# Substitutions in a nanobody against an antibiotic biosynthesis monooxygenase

The target is an antibiotic biosynthesis monooxygenase from Actinomycetota.

Target sequence: MDAGQAFGFLVTLEAIPGRQHDVIEFLKKARQLVEAEHGTRTWYAFRSGSTTFGIFDTFDTADDRGVHLHGEVRAALEEFGDELFSAPPVITPVEVLGSKPRT

Starting nanobody, numbered sequentially along the chain: DVQLVESGGGLVQAGGSLRLSCAASGFTRPTVYEYWGRQAPGKGREWVSGIWYKEEELAYASSVKGRFTISRDNAKNTLYLQMNNLKPEDTALYYCARPAGRHPTRLRIYWGQGTQVTVSS

This is the structural model for those sequences.
């Protein structure tokens, strides 16, 4: 049971057809970048369709989420986005209503 | 023409206060996220504070939390930064920004020219 509301982002990424491998490699690099972010509580990169990918991440506070939004993953999305994605990334702030932490 | 114009900077002694304004014009739709950044001489850009319009949620960098307050007047399409208990390390060019379109990571970001804040000890 979490102690209160957690903050999060749901990010939707649509790969340019033919660039799916490059998106996978980008997400592996993004994970390495986020490892240095102390305020990012959890971070998941996923694939949900042939060209559809996403990121779900959580933060304890709105401030930590702000730091992440303006961090190195955001910079990488800005730098490489036109090469990888057929539409601009969609970043949706979310309220985490529940989670099941590992015991 | 899309334009962001910052004002309210100046010279102030440590411990003092300033209120920055960022007037937006030429935008045809409301933004979902706006923020203040700053750039000190010889340093990279630093995010200071952001405001999510739809959720009415505020966020601050640790270096300014408790001293700075971000707010927005939607009727005037103006973003504010109230800066209290200013320190010499707050000296920087302050600029406001909003992503183009409705999503905060749009590759195109509109920035103002900035307003200089100088805090003397």
């Amino acid at each position: 049971m979490d102690a209160g509301q957690a903050f999060g982002f749901l990010v939707t990424l649509e790969a340019i057809p033919g660039r799916q491998h490059d998106v996978i490699e980008f997400l592996k690099k993004a994970r390495q970048l986020v490892e240095a972010e102390h305020g990012t509580r959890t971070w998941y990169a996923f694939r949900s369709g042939s060209t559809t990918f996403g990121i779900f991440d959580t933060f304890d506070t709105a401030d930590d989420r702000g730091v992440h939004l303006h961090g190195e993953v955001r910079a990488a999305l800005e730098e490489f986005g036109d090469e990888l994605f057929s539409a601009p990334p969609v970043i949706t702030p979310v309220e985490v209503l529940g989670s099941k932490p590992r015991t | 023409d899309v334009q962001l114009v910052e004002s309210g900077g100046g010279l102030v002694q440590a411990g003092g206060s300033l209120r920055l304004s960022c007037a937006a014009s030429g935008f045809t739709r409301p933004t979902v996220y706006e923020y203040w950044g700053r750039q000190a001489p010889g340093k990279g850009r630093e995010w200071v504070s952001g405001i999510w319009y739809k959720e009415e949620e505020l966020a601050y960098a640790s270096s300014v939390k408790g001293r700075f307050t971000i707010s927005r007047d939607n009727a005037k399409n103006t973003l504010y930064l109230q800066m209290n208990n200013l320190k010499p390390e707050d000296t920087a060019l302050y600029y406001c920004a909003r992503p183009a379109g409705r999503h905060p990571t749009r590759l195109r970001i509109y920035w103002g020219q900035g307003t200089q804040v100088t805090v003397s000890s």

All structures and binding changes here come from a structure prediction model's assessment of each variant, not from measurement.

1. L107K, in the nanobody's CDR3, is predicted to weaken binding greatly. In the starting design, L107 rests against E78 on a target helix. A lysine might seem a natural partner for that glutamate, but the model cannot place the mutant on the target with confidence. The position probably depends more on the fit of leucine's nonpolar side chain than on an opposite charge. The starting design remains the parent.

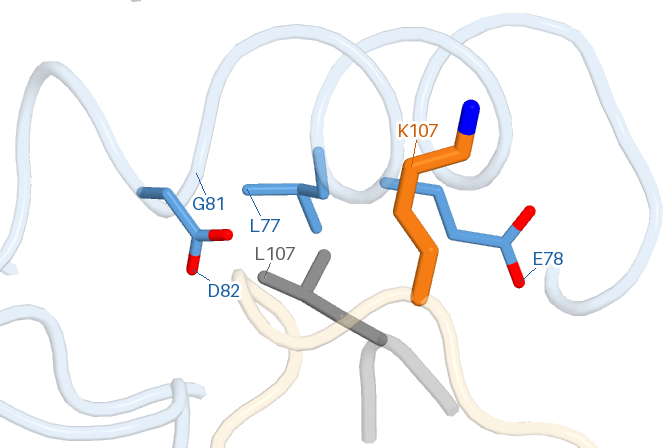
L107K laid onto the parent's pose, with the old side chain in gray, the new one in orange and target residues L77, E78, G81 and D82 in blue. Dashes in these pictures mark polar contacts in a single prediction; the text counts only contacts that most of the models share.

2. A59S, in CDR2, is predicted to be neutral. Alanine sits against the target's helical residue A62, and serine does the same. The site apparently has room for an added hydroxyl but gains nothing from it, so the parent keeps A59.

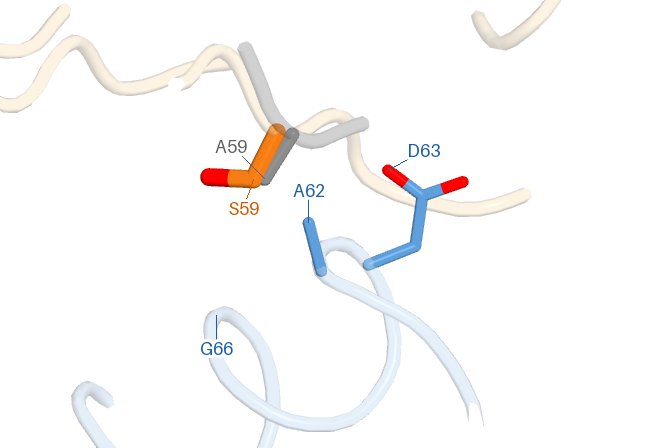
A59S with target residues A62, D63 and G66.

3. With T105I, in CDR3, predicted affinity increases. Threonine touches I91 on a target strand. Isoleucine keeps that contact, reaches the target's L69 and forms a backbone-to-backbone hydrogen bond with I91. Its neighbors adjust too: H103 moves from the target's V90 to P93, and P104 picks up the target's V90 and T92. A fully nonpolar side chain likely suits this hydrophobic patch and helps seat the loop along the strand. This mutant becomes the parent.

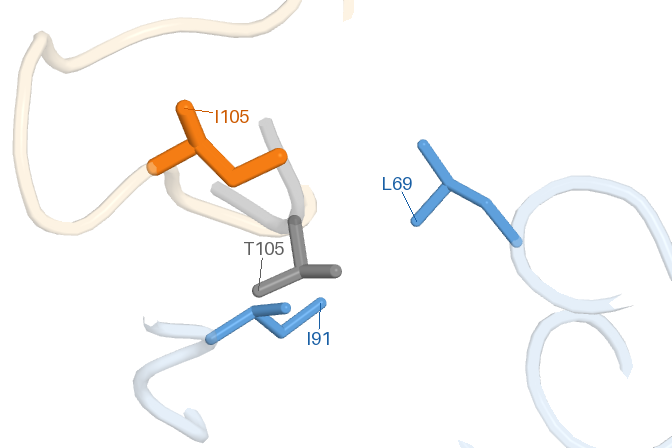
T105I with target residues L69 and I91, the old nanobody laid onto the new pose.

4. W52R, in CDR2, is predicted to be strongly deleterious. The parent's tryptophan lies against the target's F9, R65 and P93, whereas the mutant has no reliable binding pose. Arginine removes a broad aromatic surface and would bring a positive charge near R65, and either effect could contribute. W52 stays.

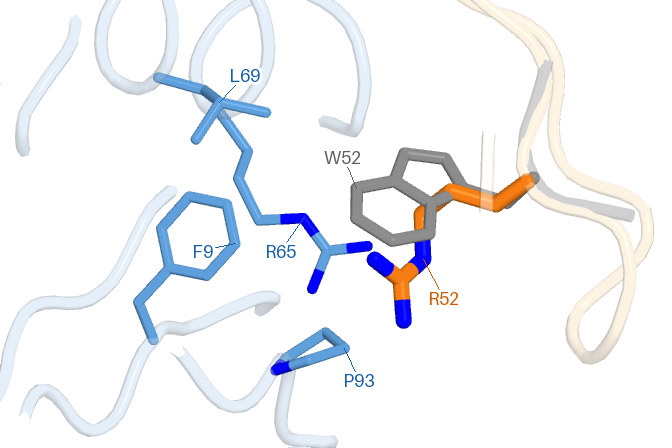
W52R laid onto the parent's pose, with target residues F9, R65, L69 and P93.

5. Y35D, in CDR1, decreases predicted affinity. Tyrosine leans on the target's H70, and aspartate replaces that packing with a hydrogen bond. Elsewhere, the nanobody loses the hydrogen bonds from W47 to the target's H70 and from the L107 backbone to the target's R74, along with H103's contact with the target's P93. The new polar bond seems a poor trade for the ring, and the substitution is dropped.

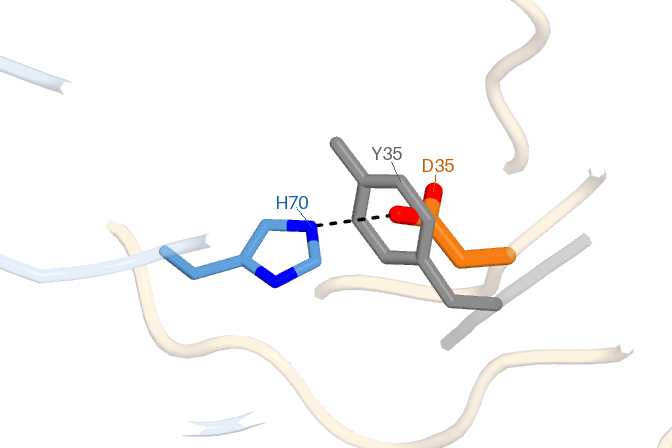
Y35D with target residue H70.

6. W52I is predicted to weaken binding sharply. Tryptophan's contacts with the target's F9, R65 and P93 give way to a complex that the model cannot settle on. Isoleucine is hydrophobic and uncharged, so charge repulsion cannot be the whole story at this position. The size and flat shape of the tryptophan ring probably matter, and the parent retains it.

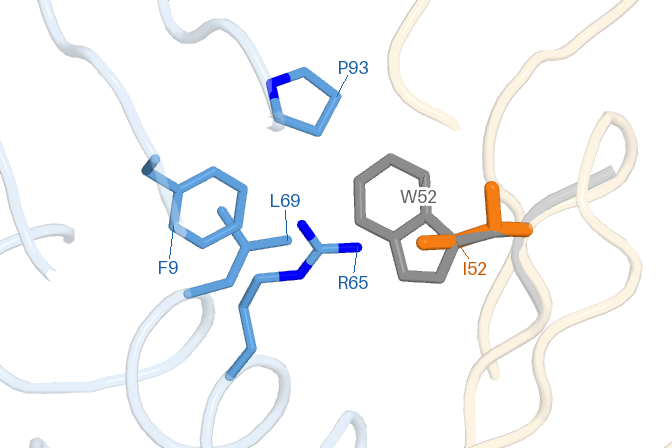
W52I laid onto the parent's pose, with target residues F9, R65, L69 and P93.

7. L58W, in CDR2, brings a large decrease in predicted affinity. Leucine only grazes the target's A62 and D63, yet the mutant cannot be docked with confidence. Such faint contacts do not explain the loss, though a bulky ring might disturb the neighboring nanobody residues that do meet the target. The parent is unchanged.

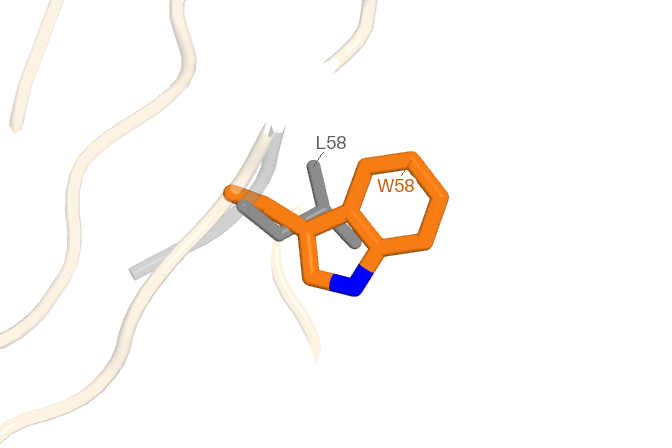
L58W laid onto the parent's pose, with no target residue close enough to be drawn.

8. K54E, in CDR2, is predicted to be beneficial. Neither lysine nor glutamate makes a lasting contact with the target, and the nanobody's H103 and P104 lose their contacts with the target's P93 and T92, respectively. The contacts therefore do not account for the gain. Reversing the charge may act at a distance or alter the loop's preferred shape. K54E joins T105I in the parent.

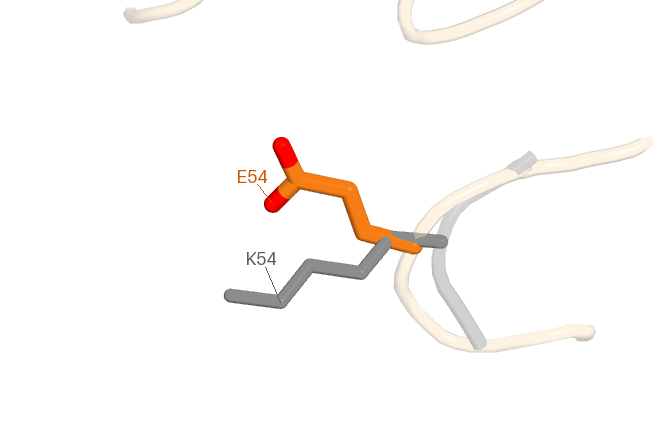
K54E, with no target residue close enough to be drawn.

9. With A59H, predicted affinity decreases steeply. Alanine's methyl group fits against the target's A62, while the histidine mutant has no dependable pose. Given that serine is tolerated, the likeliest reading is that an imidazole ring is too large for the space beside this helix. The parent keeps its alanine.

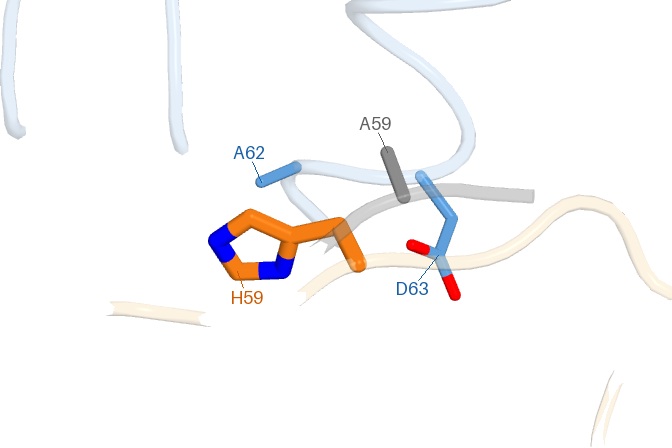
A59H with target residues A62 and D63.

10. A59T is predicted to weaken binding. Threonine keeps alanine's contact with the target's A62 and also touches D63, while the nanobody's P104 regains the target's T92. However, framework residue K65 stops packing against D63. A branched side chain may crowd this corner, a reminder that added contacts need not mean a better fit. The substitution is not kept.

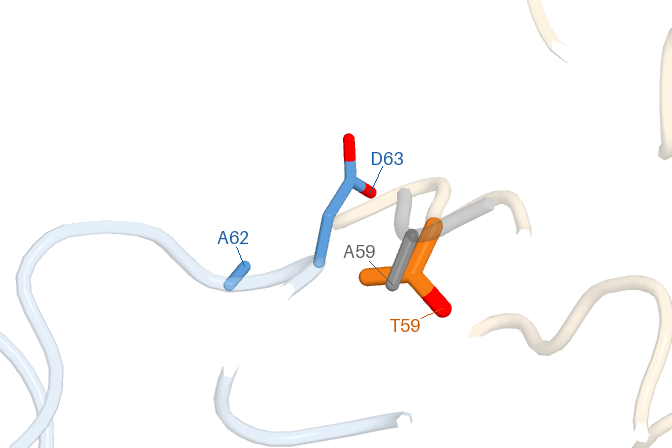
A59T with target residues A62 and D63.

11. W52R, now in the parent carrying K54E, is again predicted to be strongly deleterious. Here the tryptophan covers the target's F9, L69 and P93, and arginine once more leaves the model unsure where the nanobody sits. A more negative CDR2 evidently does not make up for replacing the ring, so W52 is retained.

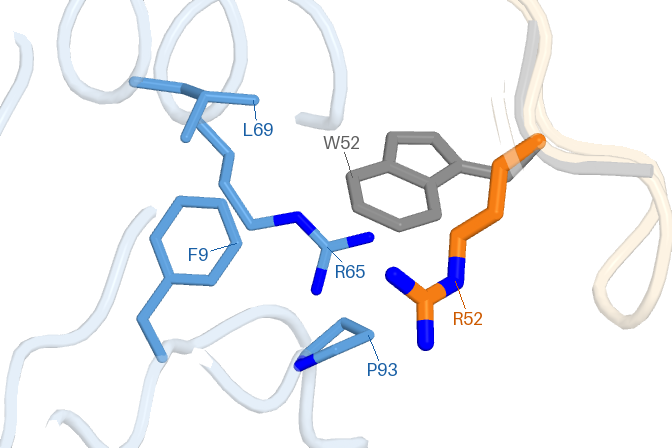
W52R laid onto the pose of the K54E-containing parent, with target residues F9, R65, L69 and P93.

12. A59D is predicted to weaken binding severely. Alanine's contact with the target's A62 has no clear counterpart, because no convincing complex emerges. Aspartate is larger and would put a negative charge near the target's D63, in a spot where it may also have to shed water. A59 remains in place.

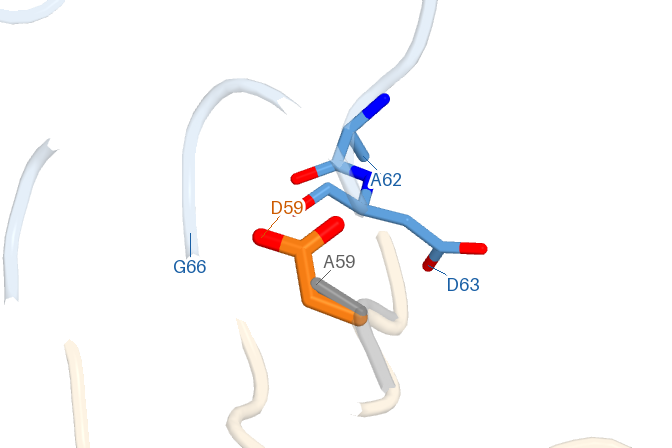
A59D laid onto the parent's pose, with target residues A62, D63 and G66.

13. Y35A is predicted to be deleterious. Alanine hardly reaches the target's H70, on which tyrosine rests, and the nanobody's W47 loses its hydrogen bond to that histidine. New contacts from P104 to the target's T92 and from I109 to the target's R74 do not compensate. As with aspartate, the missing ring is the probable cause, and the parent stands.

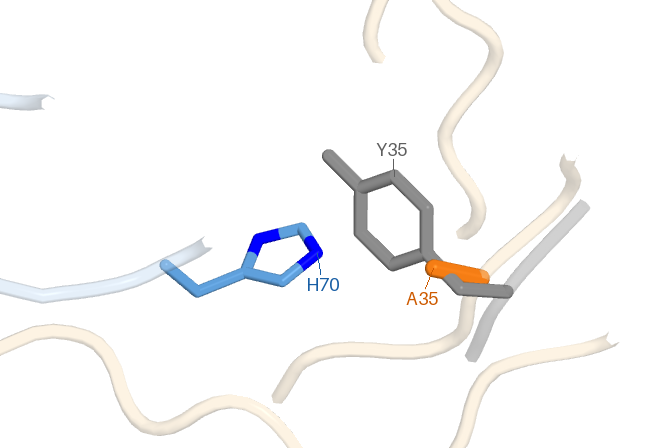
Y35A with target residue H70.

14. For Y35K, predicted affinity decreases by a wide margin. The tyrosine that meets the target's H70 is gone, and the mutant's placement is uncertain. Lysine has length but no flat face, and its charge may be costly to bury. The result again points to a preference for the aromatic ring, so Y35 is kept.

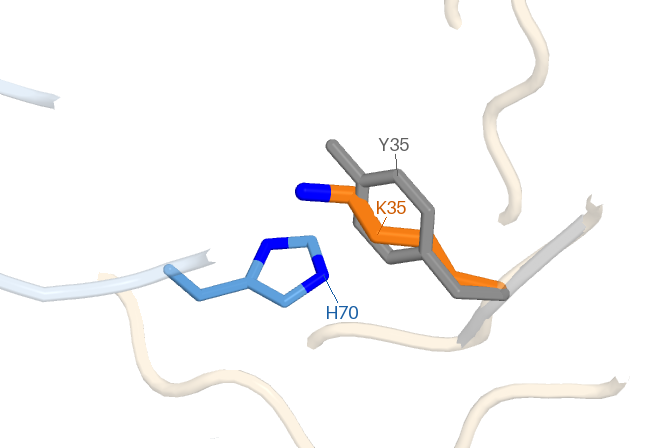
Y35K laid onto the parent's pose, with target residue H70.

15. E57S, in CDR2, is predicted to strengthen binding. Glutamate touches the target's F7 and A62 and forms a salt bridge with its R65, while serine only brushes these residues. The target's R65 now pairs with the nanobody's E55 and lies against W52, although W47 loses its hydrogen bond to the target's H70. The smaller side chain may free the arginine to take up a better arrangement. E57S is carried forward.

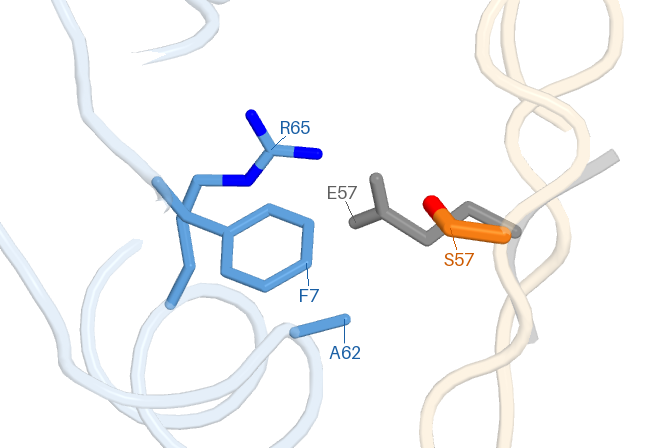
E57S with target residues F7, A62 and R65.

16. L107F decreases predicted affinity. In this parent, leucine nestles among the target's R74, L77, E78 and P89, and its backbone forms a hydrogen bond with R74. Phenylalanine keeps L77 and E78 but exchanges R74 and P89 for G81 and D82. The nanobody's W47 recovers its hydrogen bond to the target's H70, while W52 loses touch with the target's R65. The ring seems to fit leucine's niche poorly and to settle farther along the helix. The parent keeps L107.

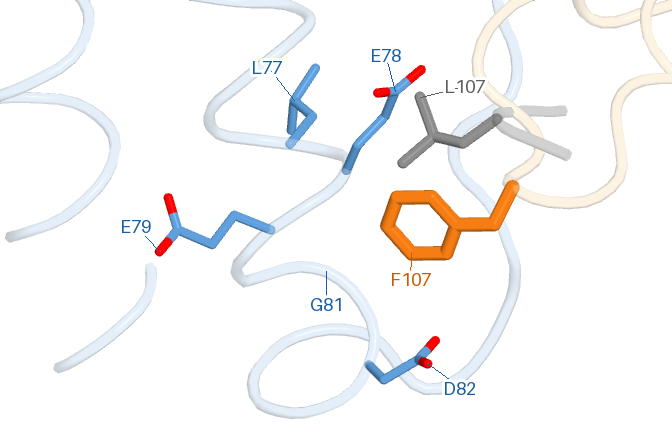
L107F with target residues L77, E78, E79, G81 and D82, the old nanobody laid onto the new pose.

The best design overall is mutant 15, which carries T105I+K54E+E57S. Its predicted affinity is far higher than that of the starting design, and its interface is modelled with confidence.

Final sequence: DVQLVESGGGLVQAGGSLRLSCAASGFTRPTVYEYWGRQAPGKGREWVSGIWYEEESLAYASSVKGRFTISRDNAKNTLYLQMNNLKPEDTALYYCARPAGRHPIRLRIYWGQGTQVTVSS

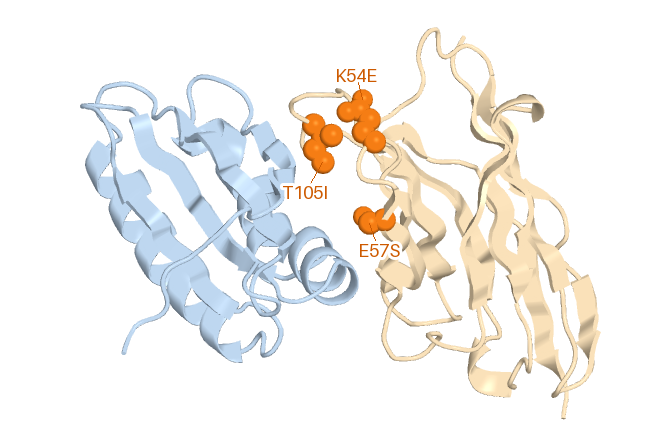
The whole final complex, with the target in pale blue, the nanobody in pale orange and the side chains of E54, S57 and I105 as orange spheres.

Against this target, the predictions favor aromatic side chains around the helix bearing R65, L69 and H70. Nanobody position 52 prefers tryptophan, which spans that helix and the target's F9 and P93, and position 35 prefers tyrosine against H70. The nanobody's Y33 and W47 meet the same helix, and its K65 and Y60 backbone hold the target's D63, though no mutant tests those positions.

In CDR3, the predictions favor aliphatic residues: isoleucine at 105 beside the target's I91, and leucine at 107 among the target's R74, L77, E78 and P89. In CDR2, they favor alanine or serine at 59, facing the target's A62, and serine at 57, with E55 supplying the salt bridge to the target's R65. Glutamate is preferred to lysine at 54, despite making no steady contact.

The changes to avoid, by these predictions, are removing the rings at 35 and 52, putting anything branched, bulky or charged at 59, and placing tryptophan at 58 or either lysine or phenylalanine at 107.